A minibinder against a bacterial putative restriction endonuclease domain

The surface covered by the binder comprised the end of a helix and several neighbouring loops, a mixture of exposed backbone, aromatic rings and charged side chains. It belonged to a bacterial putative restriction endonuclease domain-containing protein, and the 89-residue binder met it mainly with beta strands. All structures and binding effects described here were computed rather than measured, and may be mistaken.

Target sequence: MIEAPIPTLPPLELPTEDDIPMENAWHRMQMDLLIESLLYYWRDRNDFFVGGNMFIYYSLEQAQSVVEGRPLYRGPDFFVVKGVDGSKPRDCWIVWAEGGRYPDVIIEFLSPTTAENDRTVKKALYEQVFGTEEYFWYDPLTQELKGFELVRGHYKPKRANRQGWLWSEMLEAWLGVWEGEYQRRQLAWLRMYDREGQLIPTYAEAAVQQAEAERLRAEAERLRAERAEAELQRLKAMLREHGIEQESSTNGGI

Starting binder: MSKQEELLEKIKEFLFELSGGEEPKLEHFQPDEDGSLRLSYMSKDKLFRVFIDEDAEAVLMVNHKNGRYKKYEAYLEDGELVAKLLSES

Predicted starting complex, target first:
């Protein structure tokens, strides 16, 4: 992948990763599930970037802290930036190299070691420094889903619908808990639902759904062909009987 | 000229002063369905993000590359810009 240039910073190389992996396998799978679903949902557009578990560089002080191995901040578990060329490869998000663009949506997946920080310190960072339009967190242990929207510079809590889902204006989708199997794990996953309330599939799930629809259509066409052939044979039999009867009665098949 | 346009022109003068006399470059402009406007401007060391609602009241976020920020509420009073500091690092 091609790194983004940093034309206004001192001559130093910005790390795109470190030796600290995501906290556990669930975090990686949850991030991938959302990314794969959004890529399917917005498959006909290229004006967004979706990522996660990657550095966001937003100041010289913070960038220097990462270079020194004591990062003041790394990045969110999941984020979306709208209004950018989505095909440009990025190994990190560099605000100054992206026209001053910060994430429009951030979702943090809570863990016992990060929950307090995500609810307090990161919330303040996203509200006051990033100005991120929507911030959500999801705790898989309690299934707590919370969301905030930025209104006149301050986060206001989002209200859930009857199903406990939160509407995201930025994603144009409901965020909600879905109990099901993903990557062989039966868990309570955070997923997206469209405006009509239909689960937004991953690309793989959509391919399976399309294959089943094609199988059902082919079976329907087979049954229609069988019925049409049976009707044709019935009509042929009726024509033979009618011609045979007419030949017998008129002695002439005229 | 609309009240939003008048406010924006005064805000741009304020941004010019905050940039130390450098004209900030417009990087992003988005009108919203409710009539509000979102704009981003950039100078050498500052990012300015402007939100103007349909009643011509604005929030201005100023982010310095060193990580410091200031947030203002802005509006016109008797044709003059009022910019109130809401928060800062």
């Amino acid at each position: 992948m091609i790194e983004a240039p940093i034309p206004t910073l001192p001559p130093l190389e910005l790390p795109t990763e470190d030796d600290i992996p995501m906290e556990n396998a669930w975090h990686r799978m949850q991030m991938d599930l959302l990314i794969e679903s959004l890529l399917y949902y917005w498959r006909d557009r290229n004006d967004f970037f979706v990522g996660g578990n990657m550095f966001i560089y937003y100041s010289l002080e913070q960038a220097q802290s990462v270079v020194e191995g004591r990062p003041l901040y790394r990045g969110p578990d999941f984020f979306v930036v709208k209004g950018v060329d989505g095909s440009k490869p990025r190994d990190c998000w560099i605000v100054w190299a992206e026209g001053g663009r910060y994430p429009d949506v951030i979702i943090e997946f809570l863990s016992p070691t990060t929950a307090e920080n995500d609810r307090t310190v990161k919330k303040a960072l996203y509200e006051q420094v990033f100005g991120t339009e929507e911030y959500f967190w999801y705790d898989p242990l309690t299934q707590e889903l919370k969301g905030f929207e930025l209104v006149r510079g301050h986060y206001k809590p989002k209200r859930a619908n009857r199903q406990g889902w939160l509407w995201s204006e930025m994603l144009e989708a409901w965020l909600g808990v879905w109990e099901g199997e993903y990557q062989r794990r039966q868990l309570a996953w955070l997923r997206m639902y469209d405006r009509e309330g239909q689960l937004i599939p991953t690309y793989a799930e959509a391919a399976v759904q399309q294959a089943e629809a094609e199988r059902l259509r082919a079976e329907a066409e087979r049954l229609r062909a069988e019925r049409a052939e049976a009707e044709l044979q019935r009509l042929k039999a009726m024509l033979r009987e009618h011609g045979i009867e007419q030949e017998s009665s008129t002695n002439g098949g005229i | 000229m609309s009240k939003q346009e008048e406010l924006l022109e005064k805000i741009k003068e304020f941004l010019f002063e905050l940039s130390g006399g450098e004209e900030p470059k417009l990087e992003h402009f988005q009108p919203d369905e409710d009539g509000s406007l979102r704009l981003s401007y950039m100078s050498k060391d500052k990012l300015f993000r402007v939100f103007i609602d349909e009643d011509a009241e604005a929030v201005l976020m100023v982010n310095h590359k060193n990580g410091r920020y200031k947030k203002y509420e802005a509006y016109l009073e008797d044709g003059e810009l009022v910019a109130k500091l809401l928060s800062e690092s």

On the target, the helix ended in Gln128, Val129 and Phe130 and led into Gly131 and Glu133. It was flanked by Trp96 and the loop from Gly99 to Tyr102, and by the loop bearing Arg152 and Gly153. Each mutant was made from the template, the best design up to that point, and compared with it.

With p.Lys71Leu, binding was likely to be far poorer. In the binder's fifth strand, Lys71 had rested against target Gly153 and hydrogen-bonded to its backbone. Leucine is shorter and has no side-chain donor, which may explain why no credible bound arrangement emerged. Lysine was retained.

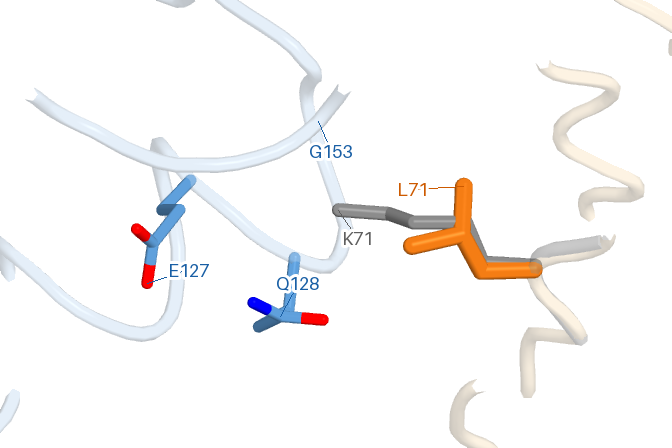
p.Lys71Leu overlaid on the template's pose near target Glu127, Gln128 and Gly153, with the old side chain gray, the new one orange and target residues blue. Throughout, dashed lines are the polar contacts of just the one model drawn; the text goes by what most predictions agree on, which may be fewer bonds.

With p.Tyr69Asn, the binder was expected to bind about as tightly. Tyr69, in the same strand, had lain against target Gln128 and Val129, whereas asparagine reached only Val129. Elsewhere, binder Arg38 gained a salt bridge to target Asp104. The ring appeared dispensable, but the template stayed as it was.

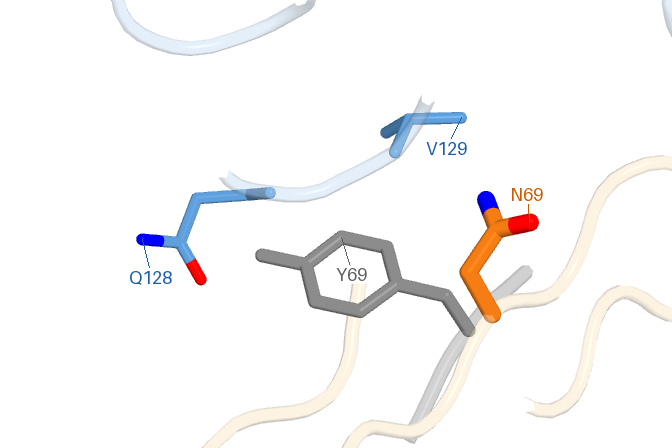
p.Tyr69Asn beside target Gln128 and Val129.

The predicted outcome of p.Asp53Ile was a loss of binding. Asp53, in the third strand, had formed a salt bridge with target Arg152, which isoleucine only grazed. Binder Arg38 also exchanged target Glu133 for Asp104 as its partner. Removing the countercharge to Arg152 was the likeliest cost, and the aspartate remained.

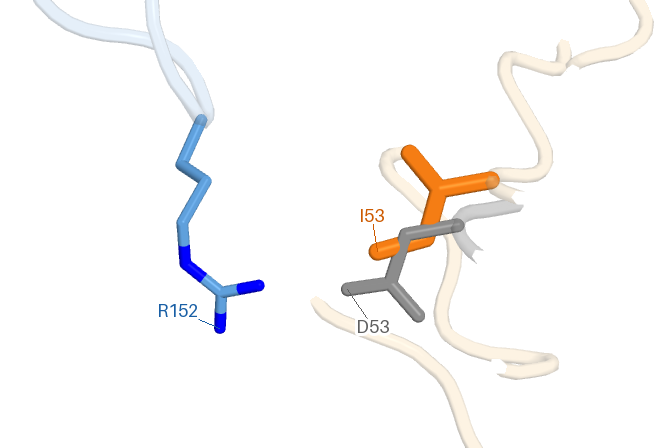
p.Asp53Ile beside target Arg152.

The combination p.Asp45Lys/p.Asn63Gln/p.Tyr69Glu probably impaired binding severely. Binder Asp45, in a loop, had scarcely met target Trp96, while Asn63, in the fourth strand, had hydrogen-bonded to the backbone of Val129, and Tyr69 had covered Gln128 and Val129. Lengthening the amide or placing an acid near the helix end could each have interfered, but the mutant gave no reliable complex and the effects could not be separated. It was set aside.

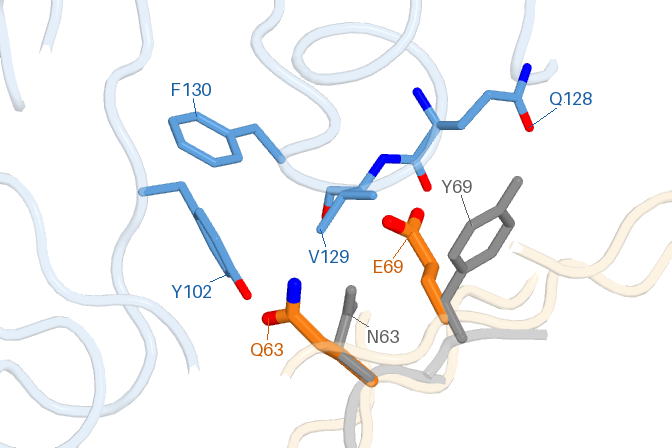
p.Asn63Gln and p.Tyr69Glu overlaid on the template's pose near target Tyr102, Gln128, Val129 and Phe130.

With p.Arg49Asp, the binder was predicted to grip the target far worse, and no dependable pose was found. Arg49, in the third strand, had leaned on target Tyr102 and hydrogen-bonded to the backbone of Val129 and Phe130. The last turn of a helix exposes carbonyl oxygens that welcome a positive donor, so a short, negative side chain was presumably a poor match. Arginine stayed.

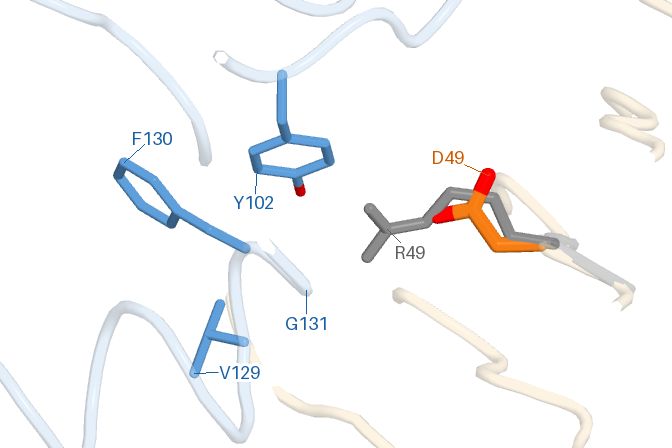
p.Arg49Asp overlaid on the template's pose near target Tyr102, Val129, Phe130 and Gly131.

The p.His28Trp change helped predicted binding greatly. His28, in the first strand, had touched and hydrogen-bonded to target Arg101. Tryptophan gave up that bond but lay against both Arg101 and Gly99 and hydrogen-bonded to the Gly99 backbone, as binder Ser40 now also did. A broad aromatic face plausibly suited the arginine and the flat glycine surface. This mutant became the template.

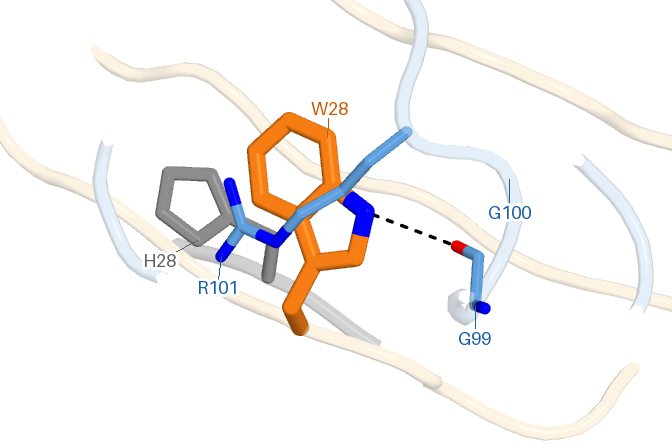
p.His28Trp beside target Gly99, Gly100 and Arg101.

When p.Gln30His/p.Arg49Pro/p.Asn66Ser was introduced, binding was likely to be much poorer, with no trustworthy complex. Binder Gln30 had only brushed target Arg101, and Asn66 had been similarly peripheral to Ser59 and Glu61. Suspicion therefore fell on proline, which could not reproduce the hydrogen bonds of Arg49 and tends to disrupt strands, although it was not tested alone. The template was unchanged.

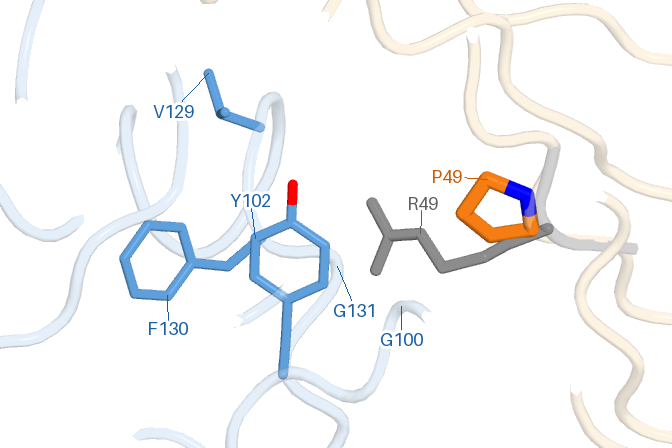
p.Arg49Pro overlaid on the template's pose near target Tyr102, Val129, Phe130 and Gly131.

With p.Glu57Phe, the binder was expected to bind far less tightly. Glu57, in the fourth strand, had formed a salt bridge with target Arg152. Phenylalanine removed that charge pair, a possible cost in this template, but no convincing pose was available to show what the ring did instead. The mutant was dropped.

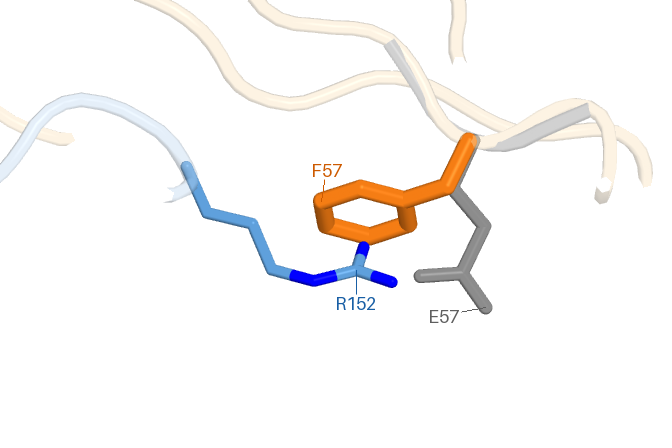
p.Glu57Phe overlaid on the template's pose near target Arg152.

The computed outcome of p.Phe51Lys was a gain in binding. Phe51, in the third strand, had made no lasting contact with the target. Lysine lay against target Glu133 and formed a salt bridge with it, while binder Arg38 lost its own bridge to that residue. Lys51 may have been the better-placed partner for the acid, and it was carried forward.

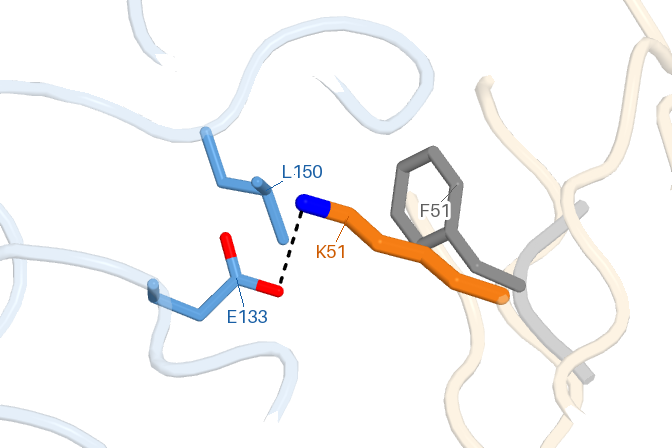
p.Phe51Lys beside target Glu133 and Leu150.

The substitution p.Trp28Phe probably made little difference to binding. Phenylalanine kept the packing against target Arg101 but lost the contact with Gly99, including the backbone hydrogen bond. This suggested that an aromatic face against the arginine mattered more than that bond. Tryptophan remained in the template.

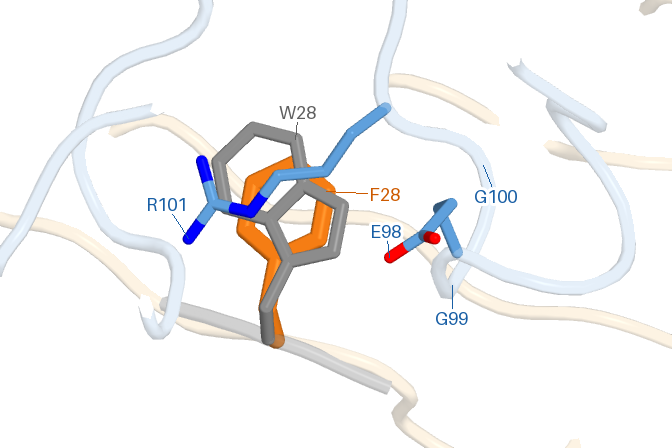
p.Trp28Phe beside target Gly99, Gly100 and Arg101.

With p.Met42Leu/p.Arg49His/p.Val59Leu, the modelled grip on the target was much worse, and the binder found no secure placement. Met42, in the second strand, had packed against target Trp96 and Gly99, and Val59, in the fourth, against Arg152 and Gly153. Histidine, shorter than Arg49 and mostly uncharged, may have failed to engage the helix end, though either leucine could also have fitted badly. None was kept.

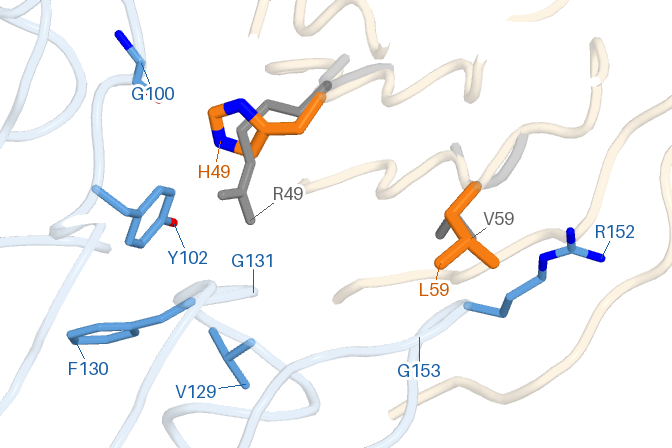
p.Arg49His and p.Val59Leu overlaid on the template's pose near target Tyr102, Val129, Phe130, Arg152 and Gly153.

The p.Glu57Phe change, made now in the template containing Lys51, helped predicted binding. The glutamate had both packed against target Arg152 and paired with its charge. Phenylalanine preserved the packing, binder Asp55 gained a salt bridge to Arg152, and binder Met61 gained contact with Gln128. The arginine thus had a ring to rest on without lacking a countercharge. Only Lys51 distinguished this mutant from the earlier Phe57 mutant, and the contacts did not fully explain the reversal. Phe57 joined the template.

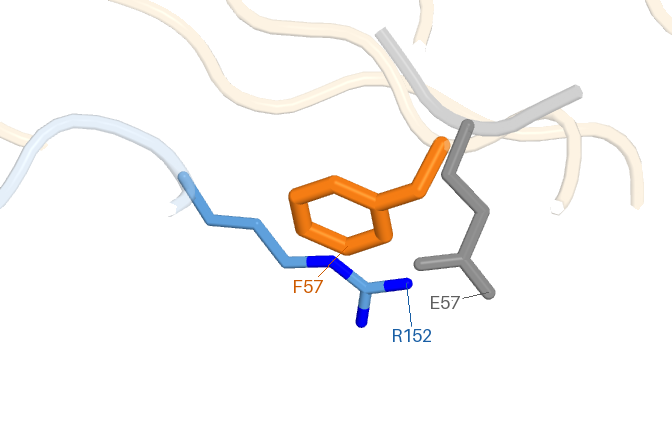
p.Glu57Phe beside target Arg152.

When p.Arg49Met/p.Asp53Val/p.Gly67Pro was made, binding was likely to be far poorer, and no plausible complex resulted. The mutant lacked both the hydrogen bonds from Arg49 to the target's helix end and the salt bridge from Asp53 to target Arg152. It also put a rigid proline in the fifth strand, where glycine had just skimmed target Ser59. Any of these could have contributed, and the template stood.

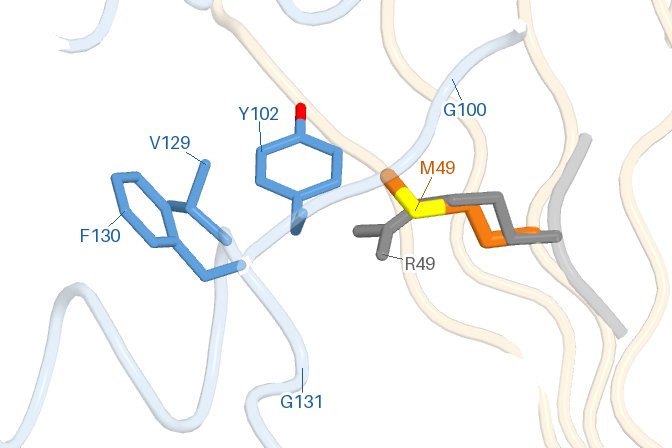
p.Arg49Met overlaid on the template's pose near target Tyr102, Val129, Phe130 and Gly131.

With p.Glu33Ser/p.Arg49Lys/p.Met61Tyr, the binder was expected to bind more tightly. Serine removed a like-charge approach between a binder loop and target Glu169. Lys49 hydrogen-bonded to the backbone of target Phe130 and Gly131, where arginine had engaged Val129 and Phe130 and packed against Tyr102. In the fourth strand, Tyr61 kept methionine's packing against target Gln128, Val129 and Gly131 and added a hydrogen bond to the Glu127 backbone, which binder Lys71 relinquished. Binder Asn63 gained a bond to target Tyr102. No substitution could be credited individually, and all three were adopted.

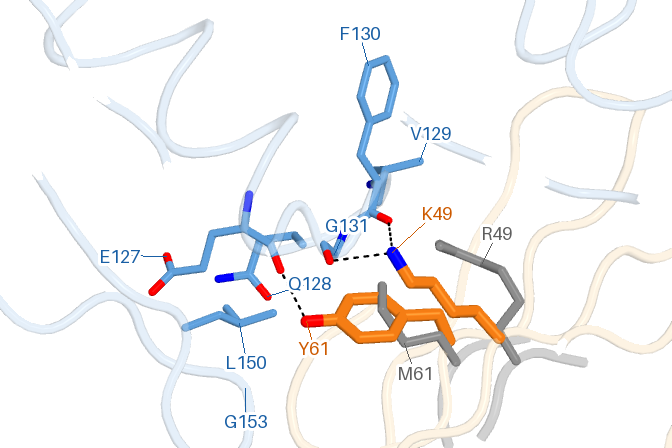
p.Arg49Lys and p.Met61Tyr beside target Glu127, Gln128, Val129, Phe130 and Gly131.

This mutant was the best design overall, with a confidently modelled interface and far better predicted binding than the starting binder. It carried p.His28Trp/p.Glu33Ser/p.Arg49Lys/p.Phe51Lys/p.Glu57Phe/p.Met61Tyr.

Final binder: MSKQEELLEKIKEFLFELSGGEEPKLEWFQPDSDGSLRLSYMSKDKLFKVKIDEDAFAVLYVNHKNGRYKKYEAYLEDGELVAKLLSES

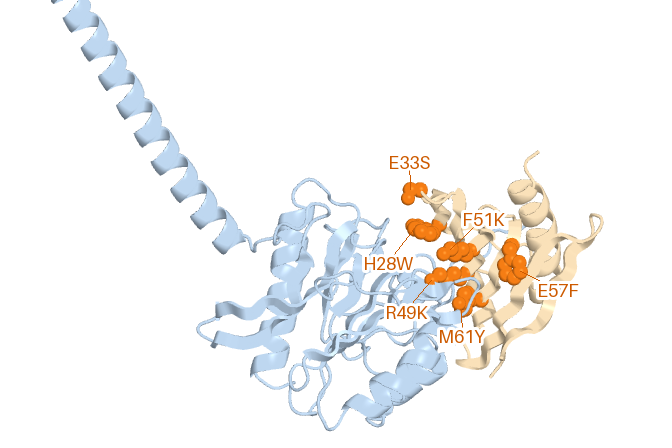
The final complex, with the target pale blue, the binder pale orange and side chains that differ from the start as orange spheres.

The predictions favored long, positive hydrogen-bond donors facing the target's exposed backbone: arginine or lysine at binder position 49 for the helix end, and lysine at 71 for Gly153. They also favored tryptophan or phenylalanine at 28 against target Arg101, lysine at 51 opposite Glu133, and aspartate at 53 opposite Arg152. Phenylalanine at 57 was favored only once Lys51 was present. Binder Tyr61 and Asn63 lined the helix end and Met42 and Leu47 covered target Trp96, though their separate contributions were untested, while position 69 tolerated asparagine. The changes to avoid, on these predictions, were an acid at 49, probably uncharged residues there as well, and aliphatic replacements for Asp53 or Lys71.